# Tuning a minibinder against a YARHG domain-containing protein

A tyrosine on one of the target's helices lay beneath the starting binder, meeting an alanine on the binder's third helix and a phenylalanine one turn along. The target was a YARHG domain-containing protein from Cyanophyceae, possibly a single domain of it, and the binder was an 84-residue minibinder.

Target sequence: MGYGWLSQRRITEAELDGRNALSLDLLRNAVFARHGRRFVNSTLQDYFNSQPWYTPRYNPEQFPARLLTPIERHNVDTILRYQERTGQRYF

Starting binder sequence: MTLEERLRRLIARARRYLKSEVSDEEFEKLKAELKELTAEVAVERDDESVPFEIRMESVELLAELFIHVHEVRKKREAAKAAAA

Computed backbone of the complex, before any changes:
Amino acid sequence: MGYGWLSQRRITEAELDGRNALSLDLLRNAVFARHGRRFVNSTLQDYFNSQPWYTPRYNPEQFPARLLTPIERHNVDTILRYQERTGQRYF
Amino acid sequence: MTLEERLRRLIARARRYLKSEVSDEEFEKLKAELKELTAEVAVERDDESVPFEIRMESVELLAELFIHVHEVRKKREAAKAAAA
């Protein structure tokens, strides 16, 4: 299932090395998409709408942050810190 | 050519299309190739004899391709609206 491993285990920064800004943004946002978060950016929304596993449930401003498990929160935070350090933002 | 090489070449073509005018014919060919590669990546993704790292790389390259093709489509739609 697409991106399911981001909910199953803690990632390392080594696994992020070599990925471009687009890949990093998609990985981080996929965690939210797995819980049905909609996205303001239309390209990002269209991408996840094309994924058979994606079921939109929540507008971004109504997304319950408590839905993220500790593993998922770790992974989101790890990717975000990596992106902040490397300047790799696509959206 | 390998699936990876085909994906990377089409990504490069989509990126070039972001910088130039693209005919309807060229864009339809781009969409047709995306559709073909999507099917091939799906087969590889489900093939357990292929190493996970290879399967994930192909999935990620397909995602990049999809995004760039979508950006080309949006650019073409904006240009048509401006000309109308």

All complexes were modelled, and all effects on binding were computed from those models rather than measured. Each variant was compared with the working design, meaning the best sequence up to that point.

## F66R

Binder Phe66, on helix 3, rested against target Asp46, Tyr47 and Ser50. Replacing it with arginine was predicted to diminish binding severely. The binder could no longer be placed reliably, perhaps because a long, charged side chain suited this partly aromatic patch poorly.

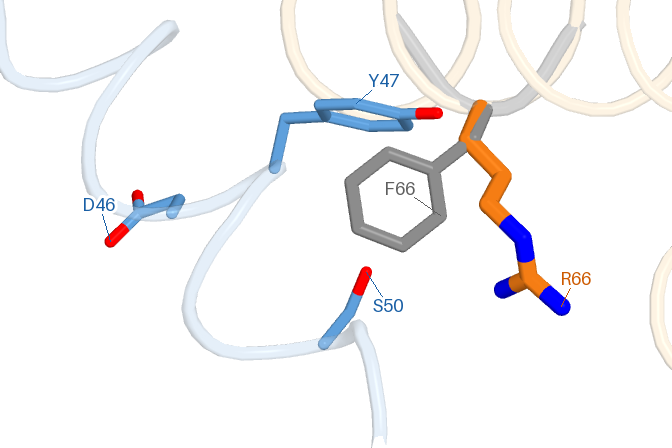
F66R laid onto the earlier pose, with the old side chain gray, the new one orange, and target Asp46, Tyr47 and Ser50 blue. Dashes in these pictures mark polar contacts in a single prediction; only those that persist from model to model count as bonds in the text.

## E64S

Binder Glu64 leaned on target Leu22. With serine there, predicted affinity held steady, and the mutation was not kept. Serine only grazed Leu22, suggesting that neither the length nor the charge of glutamate was essential.

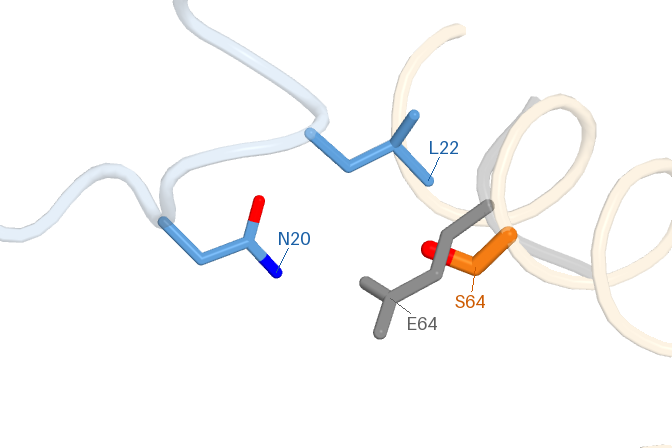
E64S beside target Asn20 and Leu22.

## H68L

Binder His68 made only glancing contact with target Tyr90. Leucine in its place was expected to hurt binding. No dependable arrangement of the complex emerged, and the faint original contact did not explain the loss.

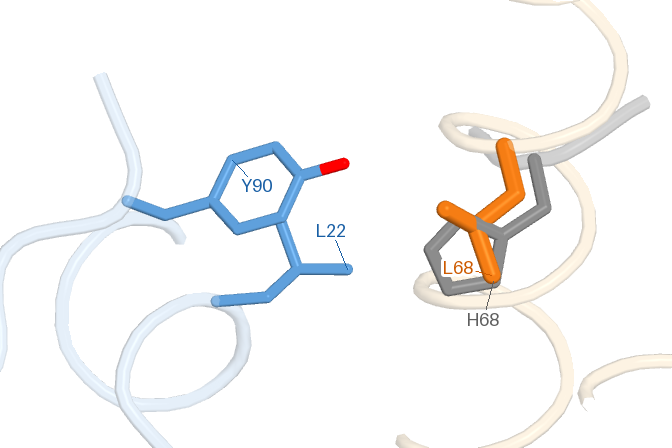
H68L with target Leu22 and Tyr90.

## A63R

The methyl group of binder Ala63 sat against target Tyr47. On mutation to arginine, predicted affinity fell steeply. The binding mode became uncertain, probably because a space suited to alanine could not hold a large, charged group.

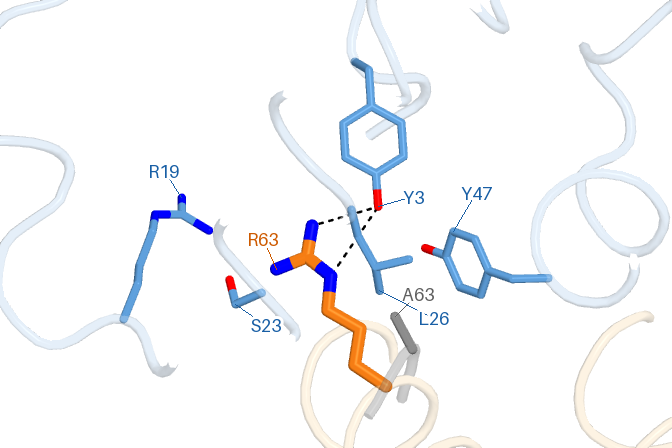
A63R among target Tyr3, Arg19, Ser23, Leu26 and Tyr47.

## E64I

Isoleucine replaced binder Glu64, the neighbor of target Leu22. This was expected to hurt badly, and the model gave no trustworthy placement. Although hydrophobic like leucine, isoleucine branches at its beta carbon, and bulk so near the helix backbone may have fitted poorly.

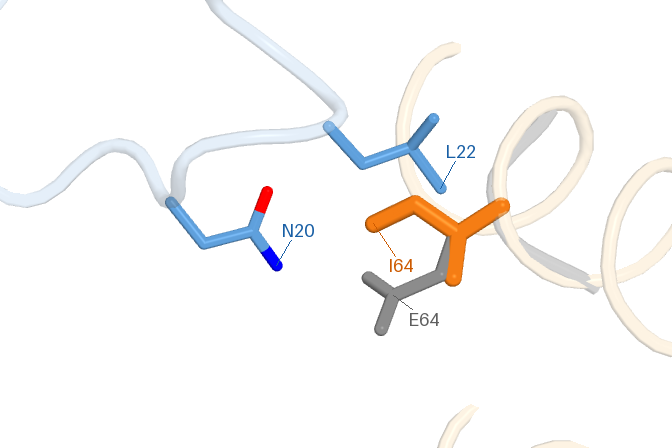
E64I laid onto the earlier pose, near target Asn20 and Leu22.

## K74M

Binder Lys74 donated a hydrogen bond to target Ser42. Methionine left predicted binding about the same and was not adopted. It found no lasting partner, so the original bond probably contributed little.

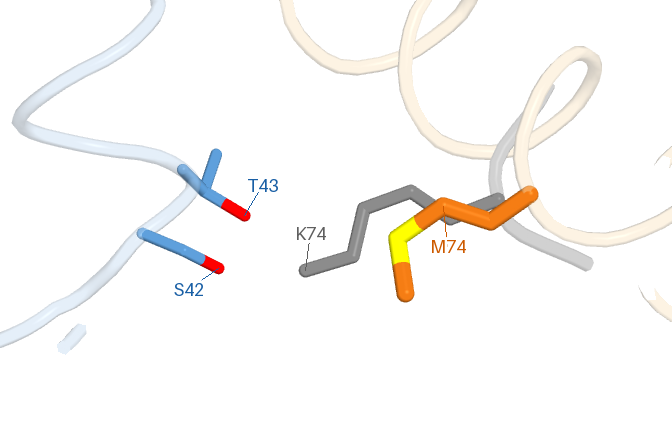
K74M with target Ser42 and Thr43.

## I67T

Binder Ile67 nestled among target Leu22, Thr43 and Tyr90. A change to threonine was predicted to diminish binding greatly. The complex could not be modelled with confidence, and the smaller, more polar residue likely gave up needed hydrophobic contact.

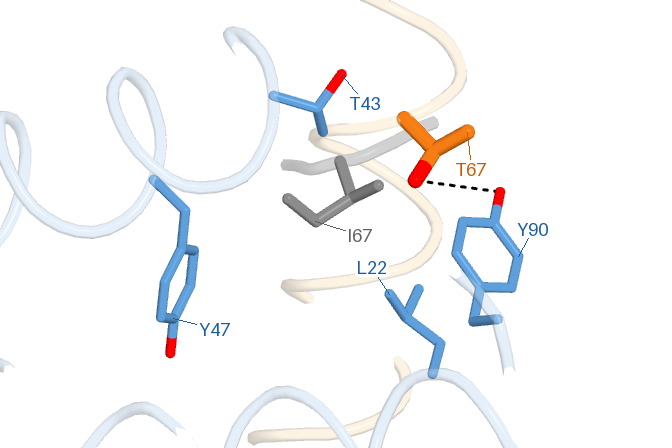
I67T amid target Leu22, Thr43, Tyr47 and Tyr90.

## F66T

Threonine took the place of binder Phe66, which had covered target Asp46, Tyr47 and Ser50. Predicted affinity hardly moved, and phenylalanine stayed. Thr66 retained only Tyr47, and the binder shifted: its Ile67 reached target Leu26, its Glu71 pressed against target Tyr90, and its Lys74 formed a salt bridge with target Asp46. These gains may have offset the missing ring and a hydrogen bond lost by binder His70.

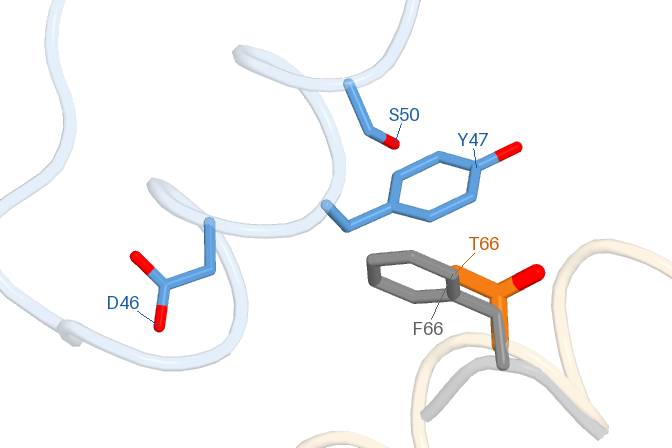
F66T facing target Asp46, Tyr47 and Ser50.

## H70N

Binder His70 touched target Thr43 and hydrogen-bonded to target Asp46. Asparagine was expected neither to help nor to hurt, and was set aside. It preserved the hydrogen bond, while binder Lys74 gained a salt bridge to the same aspartate, which plausibly made up for the lost Thr43 contact.

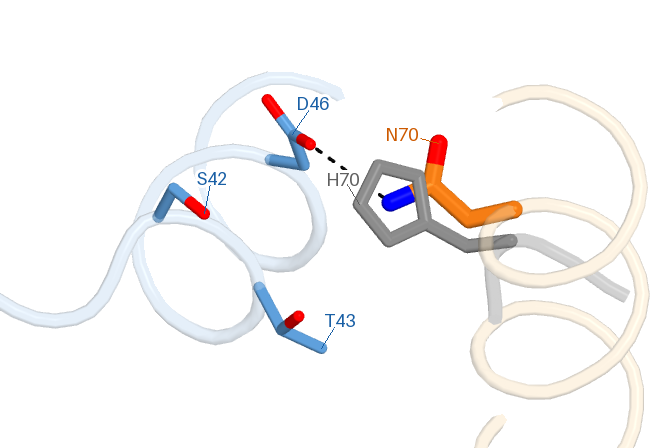
H70N near target Ser42, Thr43 and Asp46.

## K74G

Glycine removed the side chain through which binder Lys74 bonded to target Ser42. Predicted binding was essentially unchanged, so lysine remained. Gly74 made no consistent contact, again suggesting a dispensable bond, although new contacts elsewhere, including a salt bridge from binder Glu48 to target Arg9, could have compensated.

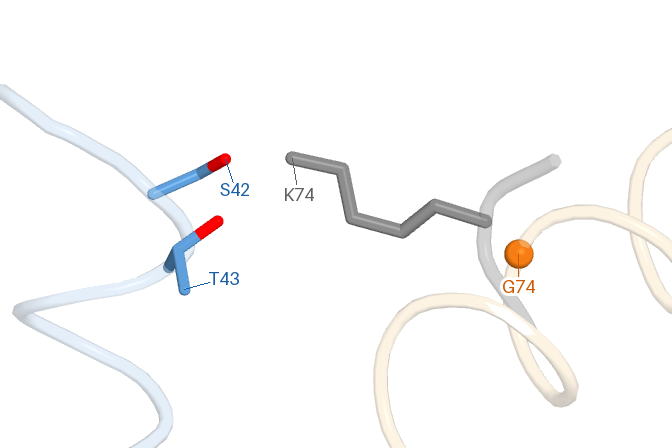
K74G beside target Ser42 and Thr43.

## F66Y

Tyrosine added a hydroxyl to the ring of binder Phe66, next to target Asp46, Tyr47 and Ser50. Predicted affinity fell sharply, and no reliable binding mode was found. Since arginine had also done poorly and threonine had been tolerated, the position seemed to reject polar groups reaching beyond the original ring.

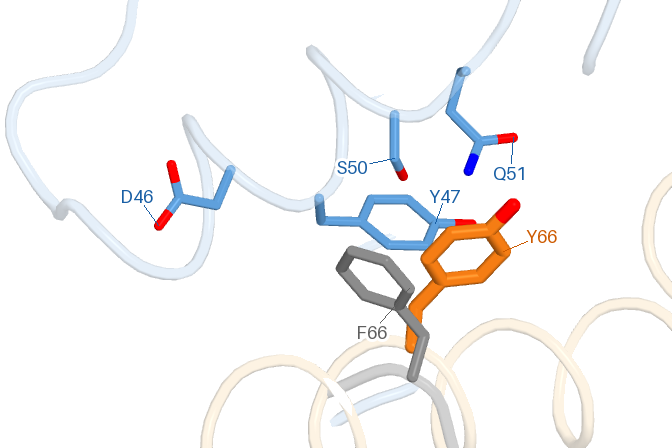
F66Y with target Asp46, Tyr47, Ser50 and Gln51.

## V59F

Binder Val59, on helix 3, had no persistent contact with the target. Phenylalanine there was predicted to boost binding strongly, and this variant became the working design. The ring settled against target Tyr3, Ser23, Leu26 and Leu27, apparently filling a largely hydrophobic hollow beyond valine's reach. Burying such surfaces away from water generally favors association.

Binder Asp46 also gained hydrogen bonds to the backbone of target Met1 and Tyr3. Binder Phe66 and Ile67 lost touch with target Ser50 and Thr43, respectively, seemingly an affordable price.

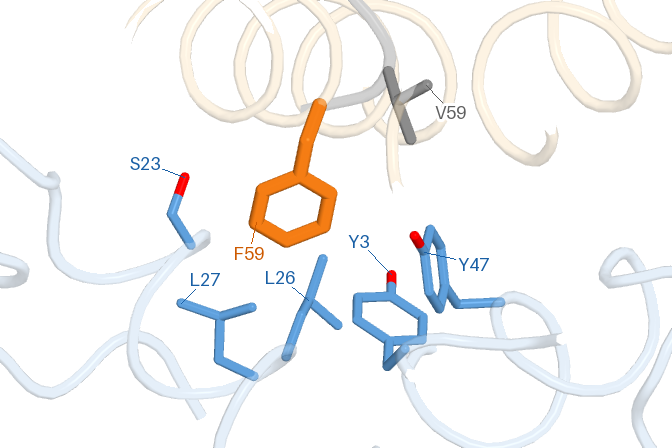
V59F among target Tyr3, Ser23, Leu26, Leu27 and Tyr47.

## M56F

In the design now carrying Phe59, binder Met56 lay against target Trp5 and Arg19. Mutating it to phenylalanine was expected to hurt considerably. The ring kept Arg19 but traded Trp5 for Met1, and the binder moved, breaking the bonds from its Asp46 to the target backbone. A rigid ring probably could not follow the contour that flexible methionine had.

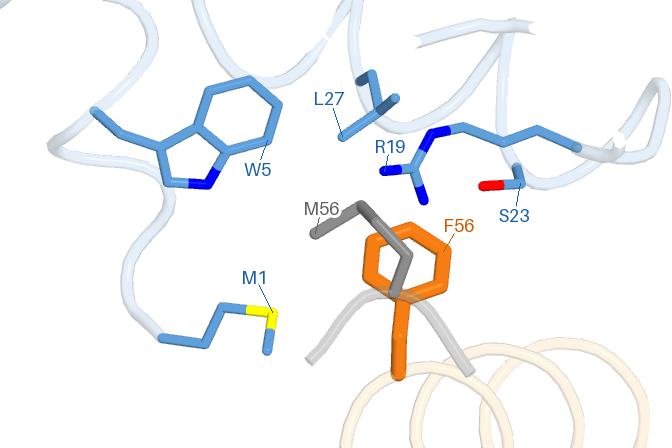
M56F with target Met1, Trp5, Arg19, Ser23 and Leu27.

## H70K

Binder His70 now contacted target Thr43 and Asp46 without a hydrogen bond. With lysine, predicted affinity rose, and H70K joined V59F in the working design. Lys70 maintained the Thr43 contact and formed a salt bridge with target Asp46, likely helped by being more fully charged than histidine at neutral pH. Elsewhere, binder Ala42 met target Pro52, and binder Asp46 bonded to the backbone of target Gly4.

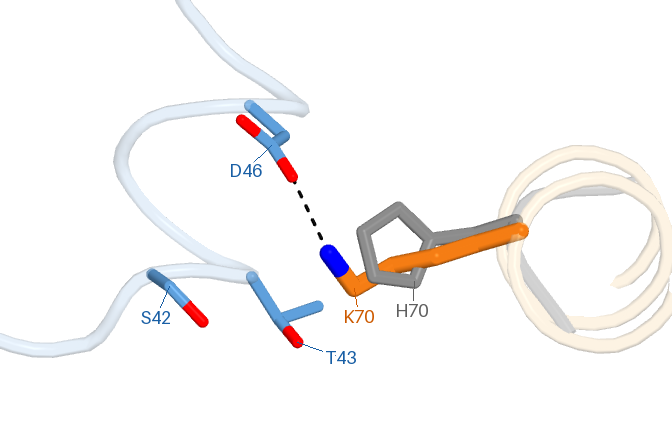
H70K near target Ser42, Thr43 and Asp46.

## E64V

Binder Glu64 only brushed target Leu22 in this working design. Valine was predicted to diminish binding markedly. It skimmed target Asn20 and Leu22, and the bond between binder Asp46 and target Gly4 disappeared. Taken with the isoleucine and serine variants, this hinted that beta-branched hydrophobic residues disturbed the helix or its seating.

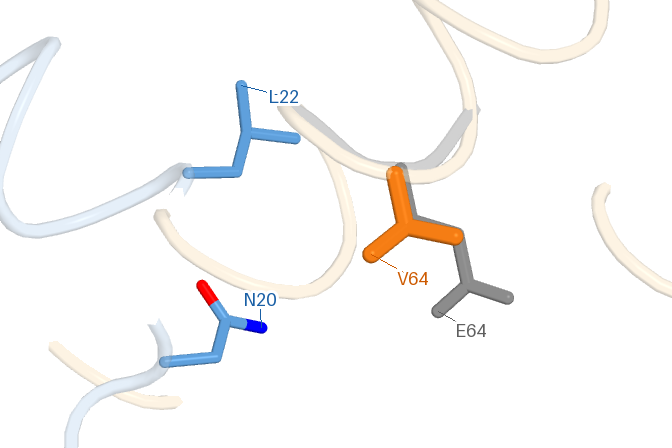
E64V beside target Asn20 and Leu22.

## T38N

On helix 2, binder Thr38 lightly touched target Ser50, Gln51 and Pro52. Asparagine brought a large fall in predicted affinity. It had no stable partner, binder Arg45 let go of target Tyr3 and Gln51, and binder Ile67 parted from target Tyr90. The harm may therefore have been indirect, by a route the contacts did not reveal.

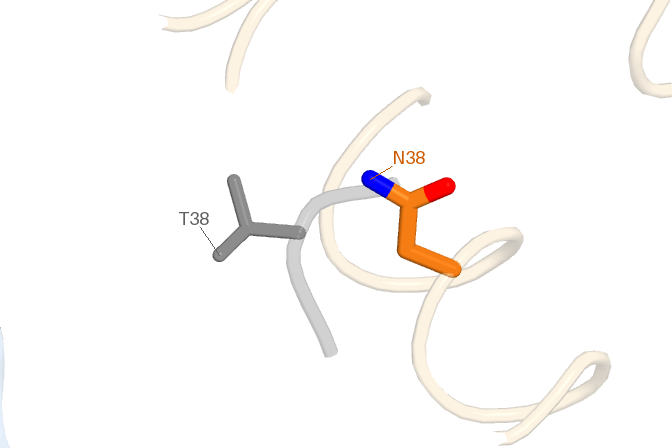
T38N with the old binder laid onto the new pose and no target residue close enough to draw.

## D46R

The binder's own Asp46, on helix 2, hydrogen-bonded to the target backbone from Met1 through Gly4. Arginine was expected to hurt greatly. It made no sustained contact, and binder Ala42, Arg45 and Phe52 lost contacts too. A carboxylate can accept hydrogen bonds from backbone NH groups, a role that arginine's donor side chain presumably could not fill.

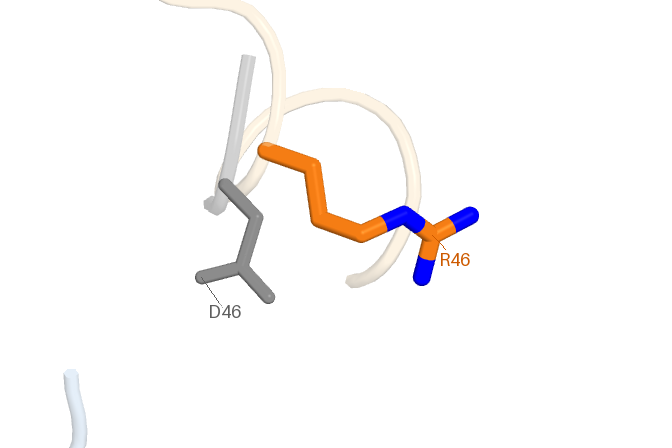
D46R with the old binder overlaid on the new pose and no target residue near enough to show.

## M56Q

Glutamine replaced binder Met56 at its contact with target Trp5 and Arg19. Predicted affinity stayed roughly level, and methionine was retained. Gln56 bonded to the backbone of target Gly2 as the binder shifted, bringing its Phe52 and Phe59 onto target Met1 while its Ala42 and Arg45 lost contacts. Flexible glutamine seemed to permit a comparable fit that phenylalanine had not.

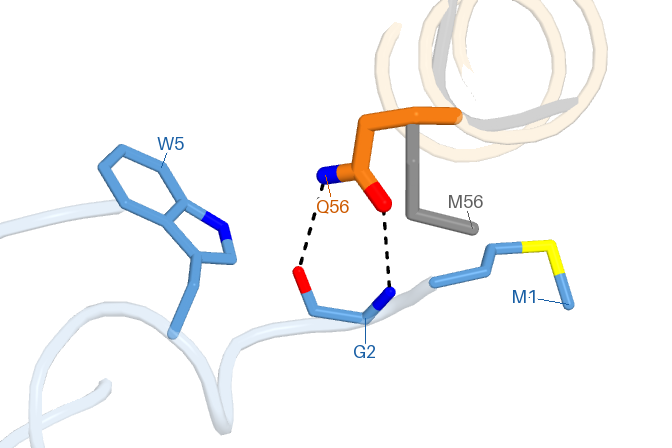
M56Q with the old binder laid onto the new pose, near target Met1, Gly2 and Trp5.

## D46E

Glutamate added one methylene to binder Asp46, the partner of the backbone from target Met1 to Gly4. The mutation was predicted to diminish binding substantially. Glu46 still touched Met1 but hydrogen-bonded only to Gly2. Because the charge was conserved, the precise reach of aspartate was probably what mattered.

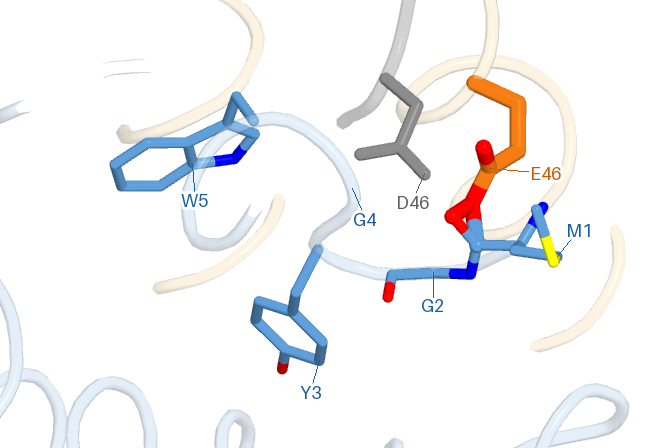
D46E alongside target Met1, Gly2, Tyr3, Gly4 and Trp5.

## V59F/H70K and what the target favored

The best design overall carried V59F/H70K. Its interface was modelled with confidence, and its predicted binding was far stronger than that of the start.

Final binder sequence: MTLEERLRRLIARARRYLKSEVSDEEFEKLKAELKELTAEVAVERDDESVPFEIRMESFELLAELFIHVKEVRKKREAAKAAAA

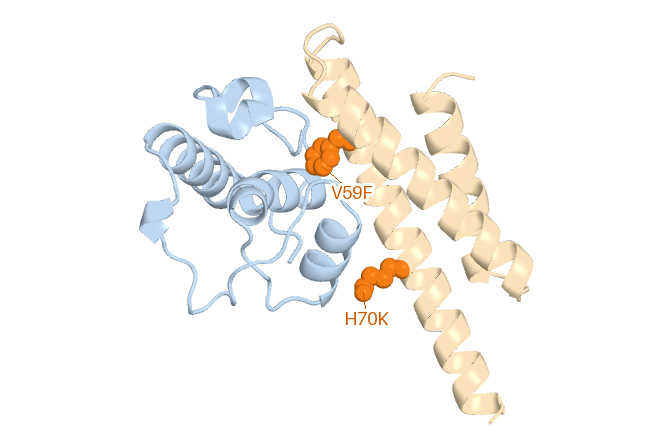
The final complex, with the target pale blue, the binder pale orange and the V59F/H70K side chains as orange spheres.

The predictions favored a hydrophobic face on binder helix 3: an aromatic ring at position 59 against target Tyr3, Leu26 and Leu27, a small residue at 63, and a nonpolar one at 67 against target Leu22 and Tyr90. Binder position 56 accepted flexible methionine or glutamine, and position 66 took phenylalanine or threonine.

Around that face, they favored well-placed charges, namely aspartate at binder position 46 for the target's N-terminal backbone and lysine at 70 for target Asp46. The final model also paired binder Glu53 and Glu60 with target Arg19, and binder Arg73 with target Asp46, though no variant tested those binder positions. Binder position 74 appeared permissive.

The models argued against arginine at binder positions 46, 63 and 66, phenylalanine at 56, isoleucine or valine at 64, threonine at 67, asparagine at 38 and leucine at 68. Even the conservative mutations D46E and F66Y were predicted to be costly, suggesting that side-chain length mattered here as much as chemical class.